# Designing a nanobody against a Variovorax PAAR domain-containing protein

The target is a PAAR domain-containing protein from an unclassified Variovorax.

Target sequence: MHDLPPAERESQLSSGGSGLPVIRVGDKTTHGGFVIEGIDDFKIDGVPVSGVGHKVVCPRCFGVHQIAEGSARTVVHGIPIATESMKTTCGALLIASQKRFCLDPSTILTSRTGQAA

Starting nanobody, numbered sequentially: QVQLVESGGGLVQAGGSLRLSCAASESTSTLLAYGWFRQAPGPEREFVATILVRGDTTYYRNSVKGRFTISRDNAKNTVYLQMNNMKPEDTAVYYCAALYVSSRNKREFYTYWGQGTQVTVSS

In silico complex, binder last:
Amino acid sequence: MHDLPPAERESQLSSGGSGLPVIRVGDKTTHGGFVIEGIDDFKIDGVPVSGVGHKVVCPRCFGVHQIAEGSARTVVHGIPIATESMKTTCGALLIASQKRFCLDPSTILTSRTGQAA
Amino acid sequence: QVQLVESGGGLVQAGGSLRLSCAASESTSTLLAYGWFRQAPGPEREFVATILVRGDTTYYRNSVKGRFTISRDNAKNTVYLQMNNMKPEDTAVYYCAALYVSSRNKREFYTYWGQGTQVTVSS
Repeated sequence: MHDLPPAERESQLSSGGSGLPVIRVGDKTTHGGFVIEGIDDFKIDGVPVSGVGHKVVCPRCFGVHQIAEGSARTVVHGIPIATESMKTTCGALLIASQKRFCLDPSTILTSRTGQAA
Repeated sequence: QVQLVESGGGLVQAGGSLRLSCAASESTSTLLAYGWFRQAPGPEREFVATILVRGDTTYYRNSVKGRFTISRDNAKNTVYLQMNNMKPEDTAVYYCAALYVSSRNKREFYTYWGQGTQVTVSS
């Protein structure tokens, strides 16, 4: 396993540019849910960044679901990083609370089930 | 294991009110949310309302906004659904739900459902 060192992980993110803002723990969904997992050693403003497979509480679909989509280009510890407008497994869209650190548009990776759009 | 017991269901005339209660048994796990769902004759349970412990934030199905209110009493481990201005289309079996996370293992989540209580709105 060759994970990026902590200091190098933030350099994978663009700031102030085009693209969509990165999702972190605590970020909301269009169903009113929120993200409860992230990568503990990959943070923006002290808050862990989230990606495919990380858990989301959903009030409408009641229960725990997962982030289903992530960036093909930005992968940390094997986890494709999620941005705003990406989907959860219950069909909600993620909403970023921070708008400074973005990922450029790229091929979206979905869960390993092969259920790509 | 958490047990959920609904009460307060029954018959009400259109325009009337009912208050549902759901008492949760004690748990060592940490509560994250309560919800109310309903099922009329048909294939699926329908979302009605949810309250998140985080901020006591509430969510409602659009058709019940302004008529229904979800609330909770931490001391009694109880969630409520106040239903006002009831309509015949509100007729259903109402189920409460609760979501917990393990206090020991913050990666284990548990969803529990009640047995349901019938609500009937006559026109």

Every structure and binding change here comes from a computational model, and none is measured.

## Round 1: Tyr59Trp and Val101Arg

Problem: The binder's Tyr59, in CDR2, lies against target Gly32 and Pro59 and hydrogen-bonds to the Gly32 backbone. Val101, in CDR3, has no lasting target contact. How do Tyr59Trp and Val101Arg fare together?

Solution: Computed binding goes down, so the starting design remains the parent. Trp59 touches target His31, Gly32, Pro59 and Arg60 but lacks the hydrogen bond. Arg101 finds no regular partner, and binder Leu99 leaves target Val64. These losses may outweigh the broader ring contact, though neither swap is tested alone.

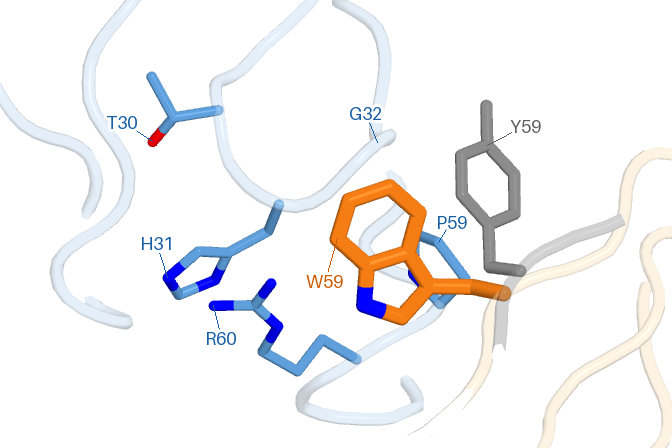
Tyr59Trp near target His31, Gly32, Pro59 and Arg60, with the old side chain gray, the new one orange and target residues blue. The close-ups each come from a single predicted structure, whose polar contacts are dashed; the discussion ignores those that don't recur across predictions.

## Round 2: Thr111Ile

Problem: Thr111, in CDR3, is one of several binder residues surrounding target Phe62. What does Thr111Ile do?

Solution: The variant is predicted to bind far worse, and threonine stays. Ile111 still meets Phe62, so the contacts do not explain the drop. Threonine's smaller size or its hydroxyl may matter.

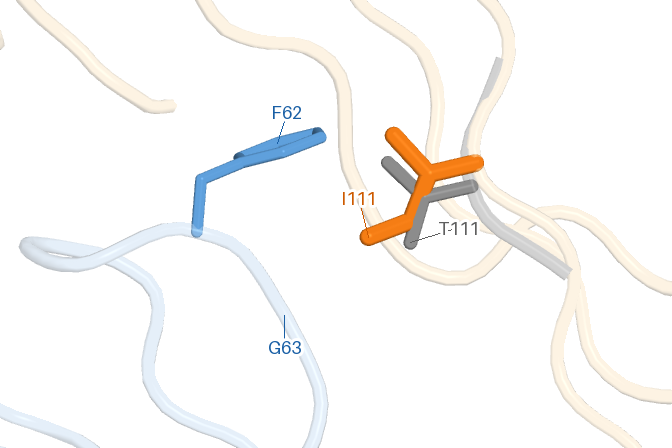
Thr111Ile beside target Phe62 and Gly63.

## Round 3: Gly35Tyr and Leu99Phe

Problem: The binder's Gly35, in CDR1, grazes target Phe62, while its Leu99, in CDR3, rests against target Val57, Phe62, Gly63 and Val64. What follows from Gly35Tyr with Leu99Phe?

Solution: The calculation strongly disfavors the pair, which is dropped. The model cannot place the binder reliably. Two added rings may crowd the space around Phe62, but their effects cannot be separated.

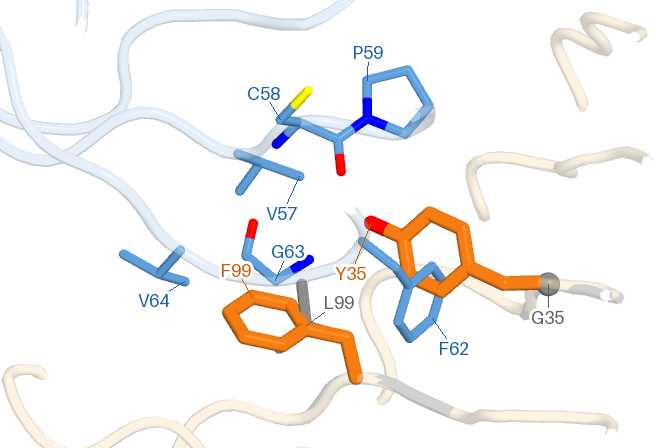
Gly35Tyr and Leu99Phe laid onto the parent's pose, near target Val57, Phe62, Gly63 and Val64.

## Round 4: Ala33Met

Problem: Ala33, in the binder's CDR1, contacts only Phe62 on the target. How does Ala33Met change the prediction?

Solution: Computed binding goes up, and Met33 joins the parent. It keeps the Phe62 contact and also reaches target Val57 and Pro59. Its long, flexible side chain probably covers nonpolar surface that alanine's methyl group cannot reach.

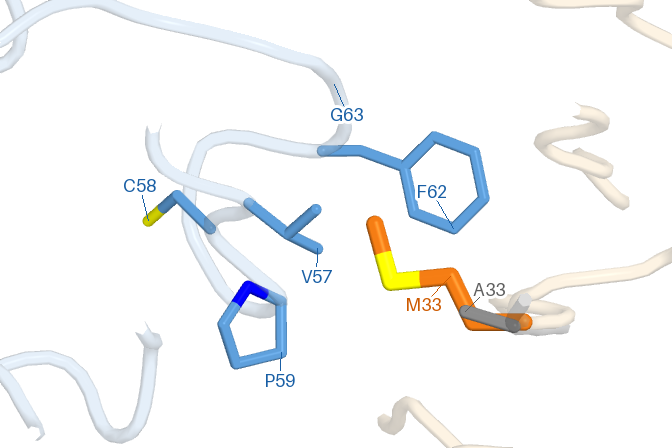
Ala33Met among target Val57, Pro59 and Phe62.

## Round 5: Met33Leu

Problem: Binder Met33 now spans target Val57, Pro59 and Phe62. How does Met33Leu, with similar volume and a branched shape, compare?

Solution: It is much less likely to bind, by the model, so Met33 stays. Leu33 keeps Pro59 and Phe62 but misses Val57. Binder Phe47 loses target Arg60, and binder Tyr59 loses its contact and hydrogen bond with target Gly32. In exchange, binder Leu52 meets target Pro59, while binder Arg54 touches target Phe34 and hydrogen-bonds to the target's Gly26 backbone. The branch may push the interface into a poorer fit.

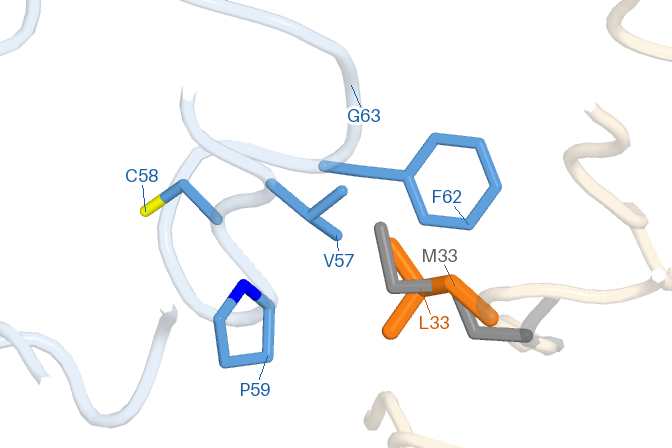
Met33Leu with target Val57, Pro59 and Phe62.

## Round 6: Tyr34Gly and Gly35Arg

Problem: The binder's CDR1 neighbors Tyr34 and Gly35 each just brush target Phe62. What happens with Tyr34Gly and Gly35Arg?

Solution: Computed binding falls sharply, and the parent is unchanged. No trustworthy bound arrangement emerges. Losing the ring could loosen the nanobody's own structure, and arginine could bring bulk and charge into a nonpolar site. Either or both may be responsible.

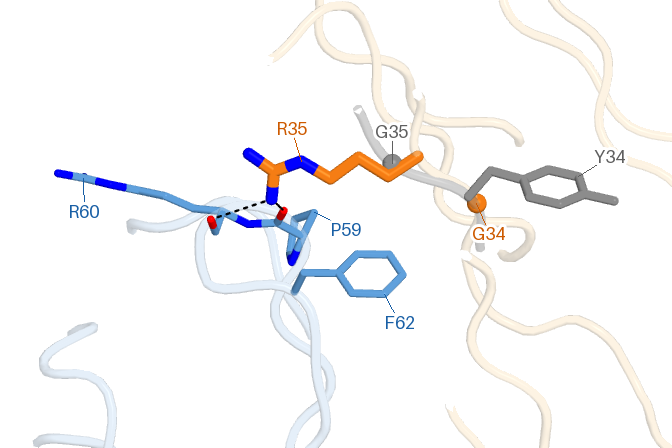
Tyr34Gly and Gly35Arg near target Pro59, Arg60 and Phe62.

## Round 7: Met33Tyr

Problem: Met33Tyr puts an aromatic ring where the binder's methionine meets target Val57, Pro59 and Phe62. What does the model predict?

Solution: The swap is predicted to be very harmful and is discarded. The complex is too uncertain to assign contacts. A rigid ring with a polar tip may not fit where methionine can bend.

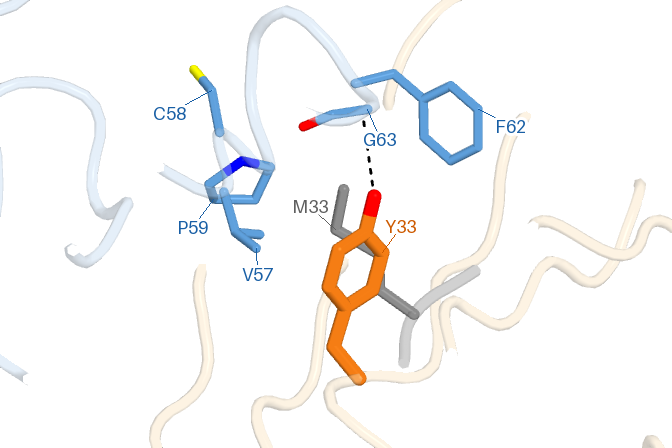
Met33Tyr alongside target Val57, Pro59 and Phe62.

## Round 8: Met33Phe

Problem: Met33Phe gives the binder the same ring without its hydroxyl, again replacing a side chain that touches target Val57, Pro59 and Phe62. How does it fare?

Solution: It is predicted to bind far worse than the parent, which keeps Met33. Yet Phe33 retains those partners and adds target Cys58. Binder Leu52 also gains target Pro59, and the backbone of binder Arg107 hydrogen-bonds to target Lys55. These gains do not explain the result, but the series suggests that a slender, flexible shape matters more here than hydrophobic bulk.

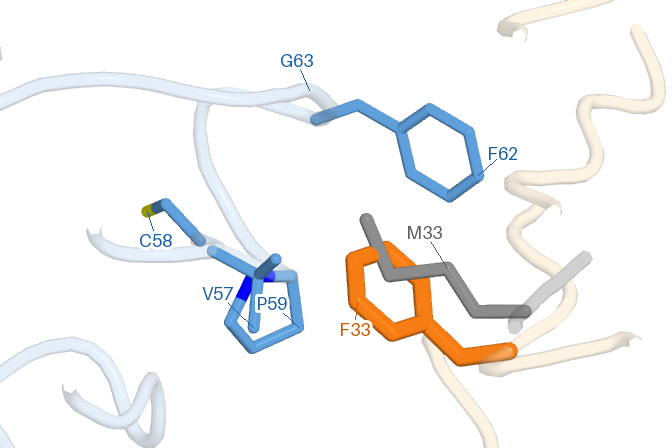
Met33Phe with target Val57, Cys58, Pro59 and Phe62.

## Round 9: Ala98Asn and Arg107Gly

Problem: In the binder's CDR3, Ala98 has only glancing contact with target Phe62, as does Arg107 with target Lys55. What is the effect of Ala98Asn plus Arg107Gly?

Solution: The pair is disfavored by the calculation and left behind. Both contacts stay marginal and offer no explanation. A polar group at 98 or extra flexibility at 107 might unsettle the loop.

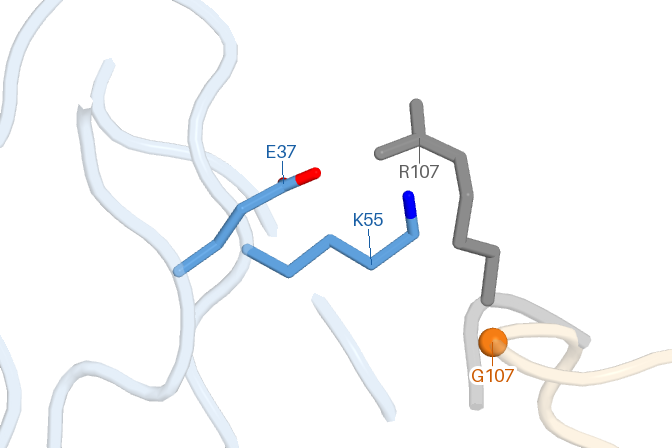
Arg107Gly near target Glu37 and Lys55.

## Round 10: Tyr59Trp and Val101Arg

Problem: Binder Tyr59 still touches target Gly32 and Pro59 and hydrogen-bonds to the Gly32 backbone, while binder Val101 has no consistent partner. How do Tyr59Trp and Val101Arg fare in a parent carrying Met33?

Solution: The variant is predicted to bind better and becomes the parent. Trp59 lies against target Pro59 and Arg60, and Arg101 hydrogen-bonds to the backbone of target Ile36. Binder Leu52 gains target Pro59, and binder Arg54 meets target Gly26, hydrogen-bonding to its backbone. Binder Leu99 loses target Val57 and Phe62.

Only Met33 distinguishes this variant from that of round 1, so the pair's effect depends on its background. Methionine may seat the binder so that Arg101 can reach the target.

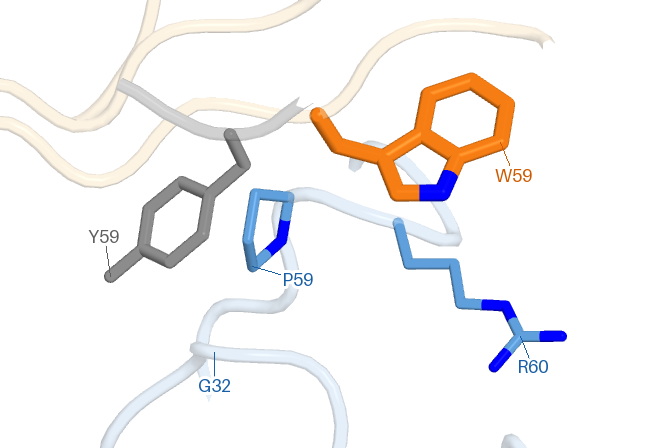
Tyr59Trp beside target Gly32, Pro59 and Arg60.

## Round 11: Arg107Gly

Problem: Binder Arg107 now skims target Glu37. What does Arg107Gly do alone?

Solution: Computed binding goes down, so arginine is retained. Gly107 is similarly peripheral to Glu37, leaving the cause unclear. Arginine may offer a loose attraction to the acidic side chain, or glycine may make CDR3 too mobile.

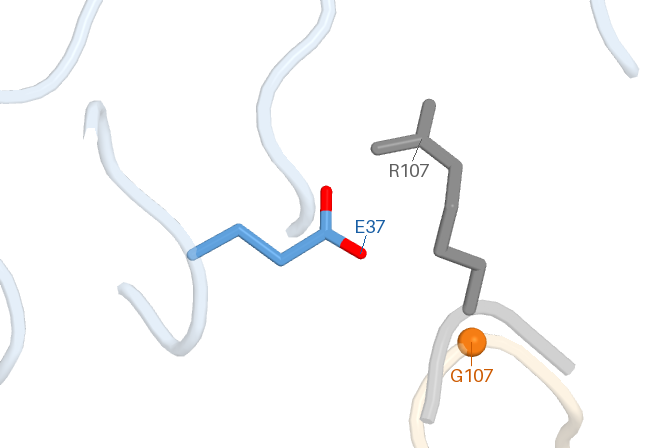
Arg107Gly next to target Glu37.

## Round 12: Gly35Asp

Problem: Binder Gly35 makes faint contact with target Phe62. How does the small acidic side chain of Gly35Asp affect the design?

Solution: By the model, the variant is far less likely to bind, and it is set aside. Its position on the target is unresolved. Burying a carboxylate beside a nonpolar ring would be costly, and there may be no room for it.

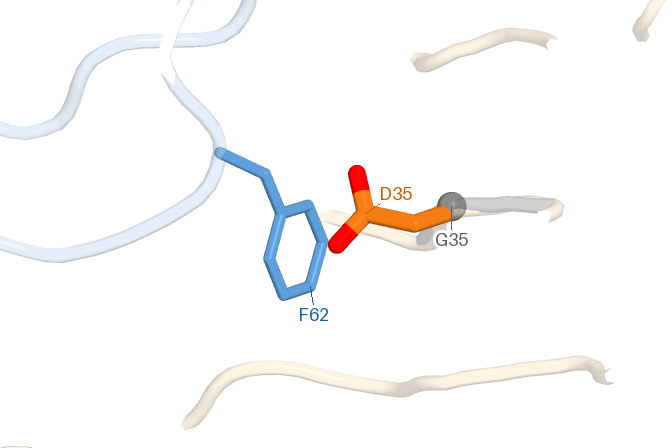
Gly35Asp laid onto the parent's pose beside target Phe62.

## Round 13: Gly35Ile

Problem: Gly35Ile places a nonpolar side chain where the binder's glycine grazes target Phe62. Which way does the prediction move?

Solution: Computed binding drops steeply, and Gly35 stays. Again the model finds no dependable placement. Aromatic, basic, acidic and aliphatic replacements all give this result, the first two alongside other swaps. Lack of space is the simplest shared explanation.

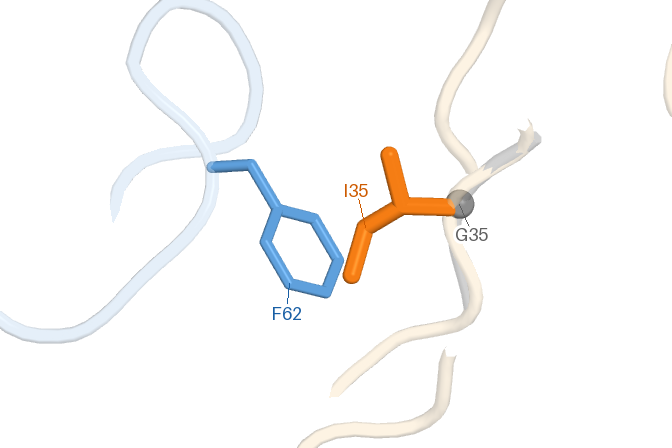
Gly35Ile overlaid on the parent's pose with target Phe62.

## Round 14: Tyr34Leu

Problem: Binder Tyr34 has minimal contact with target Phe62. What comes of Tyr34Leu?

Solution: The swap is heavily disfavored by the calculation and is not kept. Leu34 remains at the fringe of Phe62, and binder Trp59 gains target Gly32, so the contacts do not account for the loss. Tyrosine may support CDR1 from within the nanobody, which would also fit round 6.

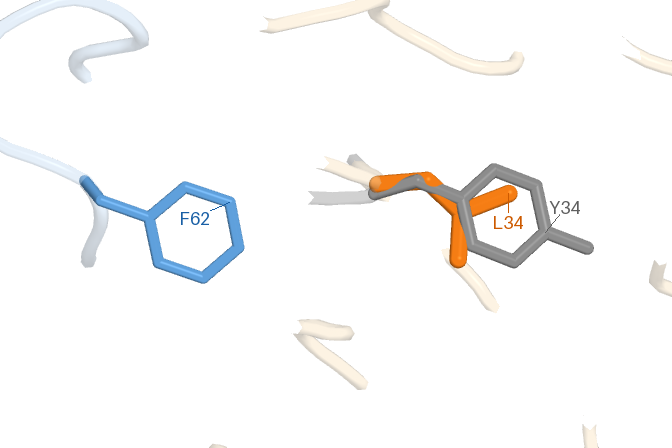
Tyr34Leu near target Phe62.

## Round 15: Arg101Gly and Phe109Pro

Problem: In the binder's CDR3, Arg101 hydrogen-bonds to the backbone of target Ile36, and Phe109 covers target Ile36, Lys55 and Val64. How do Arg101Gly and Phe109Pro fare?

Solution: The variant is predicted to bind worse, and the parent stands. Gly101 has no stable contact, while Pro109 keeps only Lys55 and Val64. Binder Leu32 and Leu52 gain target Val57, and binder Leu99 regains target Phe62, apparently too little to offset releasing Ile36.

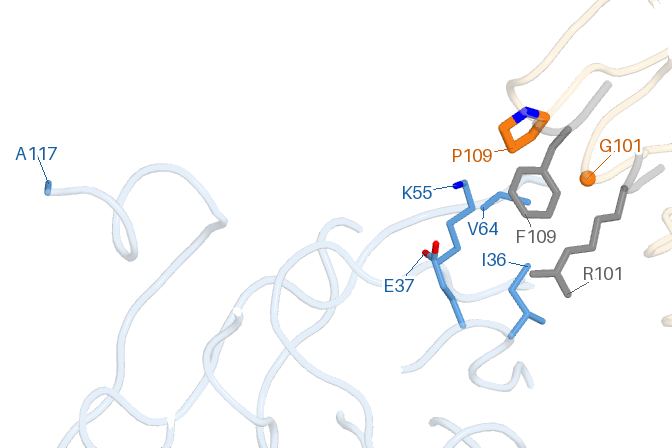
Arg101Gly and Phe109Pro with target Ile36, Glu37, Lys55 and Val64.

## Round 16: Arg101Gly

Problem: With binder Phe109 in place, Arg101Gly changes only the residue that hydrogen-bonds to target Ile36. How does this compare with the parent?

Solution: It is predicted to be very harmful, so Arg101 stays. Gly101 makes no persistent contact, suggesting that the hydrogen bond matters, although added loop flexibility may contribute. The loss is larger than in round 15, so Pro109 may partly compensate when glycine is present.

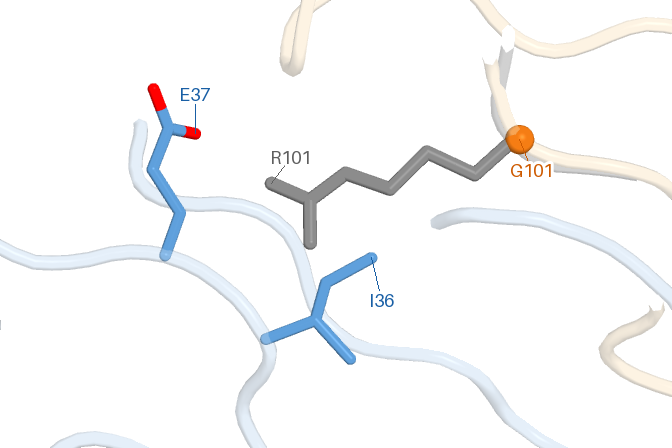
Arg101Gly beside target Ile36 and Glu37.

## Round 17: Gly55Asp

Problem: Gly55, in the binder's CDR2, has no regular contact with the target. What does Gly55Asp do?

Solution: The calculation favors it, and it is carried forward. Asp55 only brushes target Lys28, though their opposite charges may attract. Elsewhere, binder Leu32 and Arg101 settle against target Ile36, while binder Arg54 loses its packing with target Gly26 but keeps the hydrogen bond. The benefit may therefore be partly indirect.

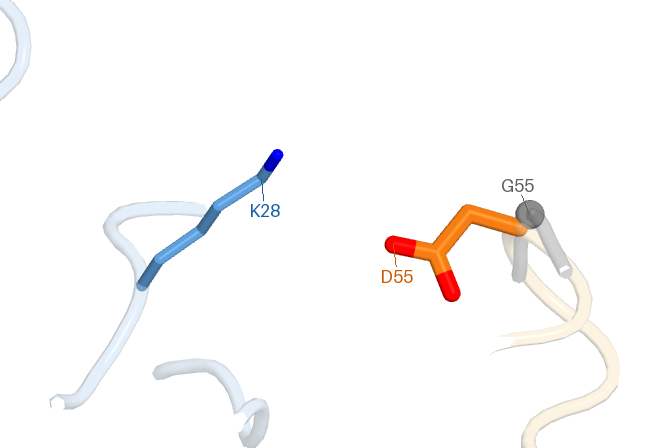
Gly55Asp near target Lys28.

## Ala33Met, Gly55Asp, Tyr59Trp and Val101Arg together

The best design overall carries these four swaps. It is predicted to bind far better than the starting nanobody, and the model is confident of its interface.

Final sequence: QVQLVESGGGLVQAGGSLRLSCAASESTSTLLMYGWFRQAPGPEREFVATILVRDDTTWYRNSVKGRFTISRDNAKNTVYLQMNNMKPEDTAVYYCAALYRSSRNKREFYTYWGQGTQVTVSS

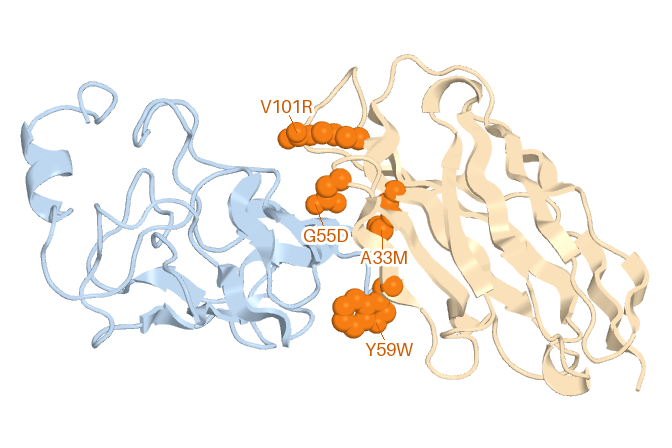
The whole final complex, with the target pale blue, the binder pale orange and side chains that differ from the start as orange spheres.

## What this target wants from a binder

The predictions favor a closely fitted, largely nonpolar pocket for target Phe62, lined by binder Met33, Phe37, Thr50, Ala97 and Thr111. Flexible, unbranched methionine does best among the residues tried at 33, with tyrosine retained at 34 and glycine at 35.

Around that pocket, binder Leu52 and Trp59 cover target Pro59, binder Leu99 and Phe109 cover target Val64, and binder Leu32 and Phe109 meet target Ile36. Binder Thr50, Arg54 and Arg101 hydrogen-bond to the target backbone at Pro59, Gly26 and Ile36, respectively. The model favors the Trp59 and Arg101 pair with Met33 but not Ala33, and it prefers aspartate to glycine at binder position 55, near target Lys28.

The predictions argue against leucine or aromatic rings at binder position 33, any tested side chain at 35, isoleucine at 111, and glycine at 101 or 107. They also favor caution with Tyr34 and Gly35, where very little direct contact goes with very little tolerance for change.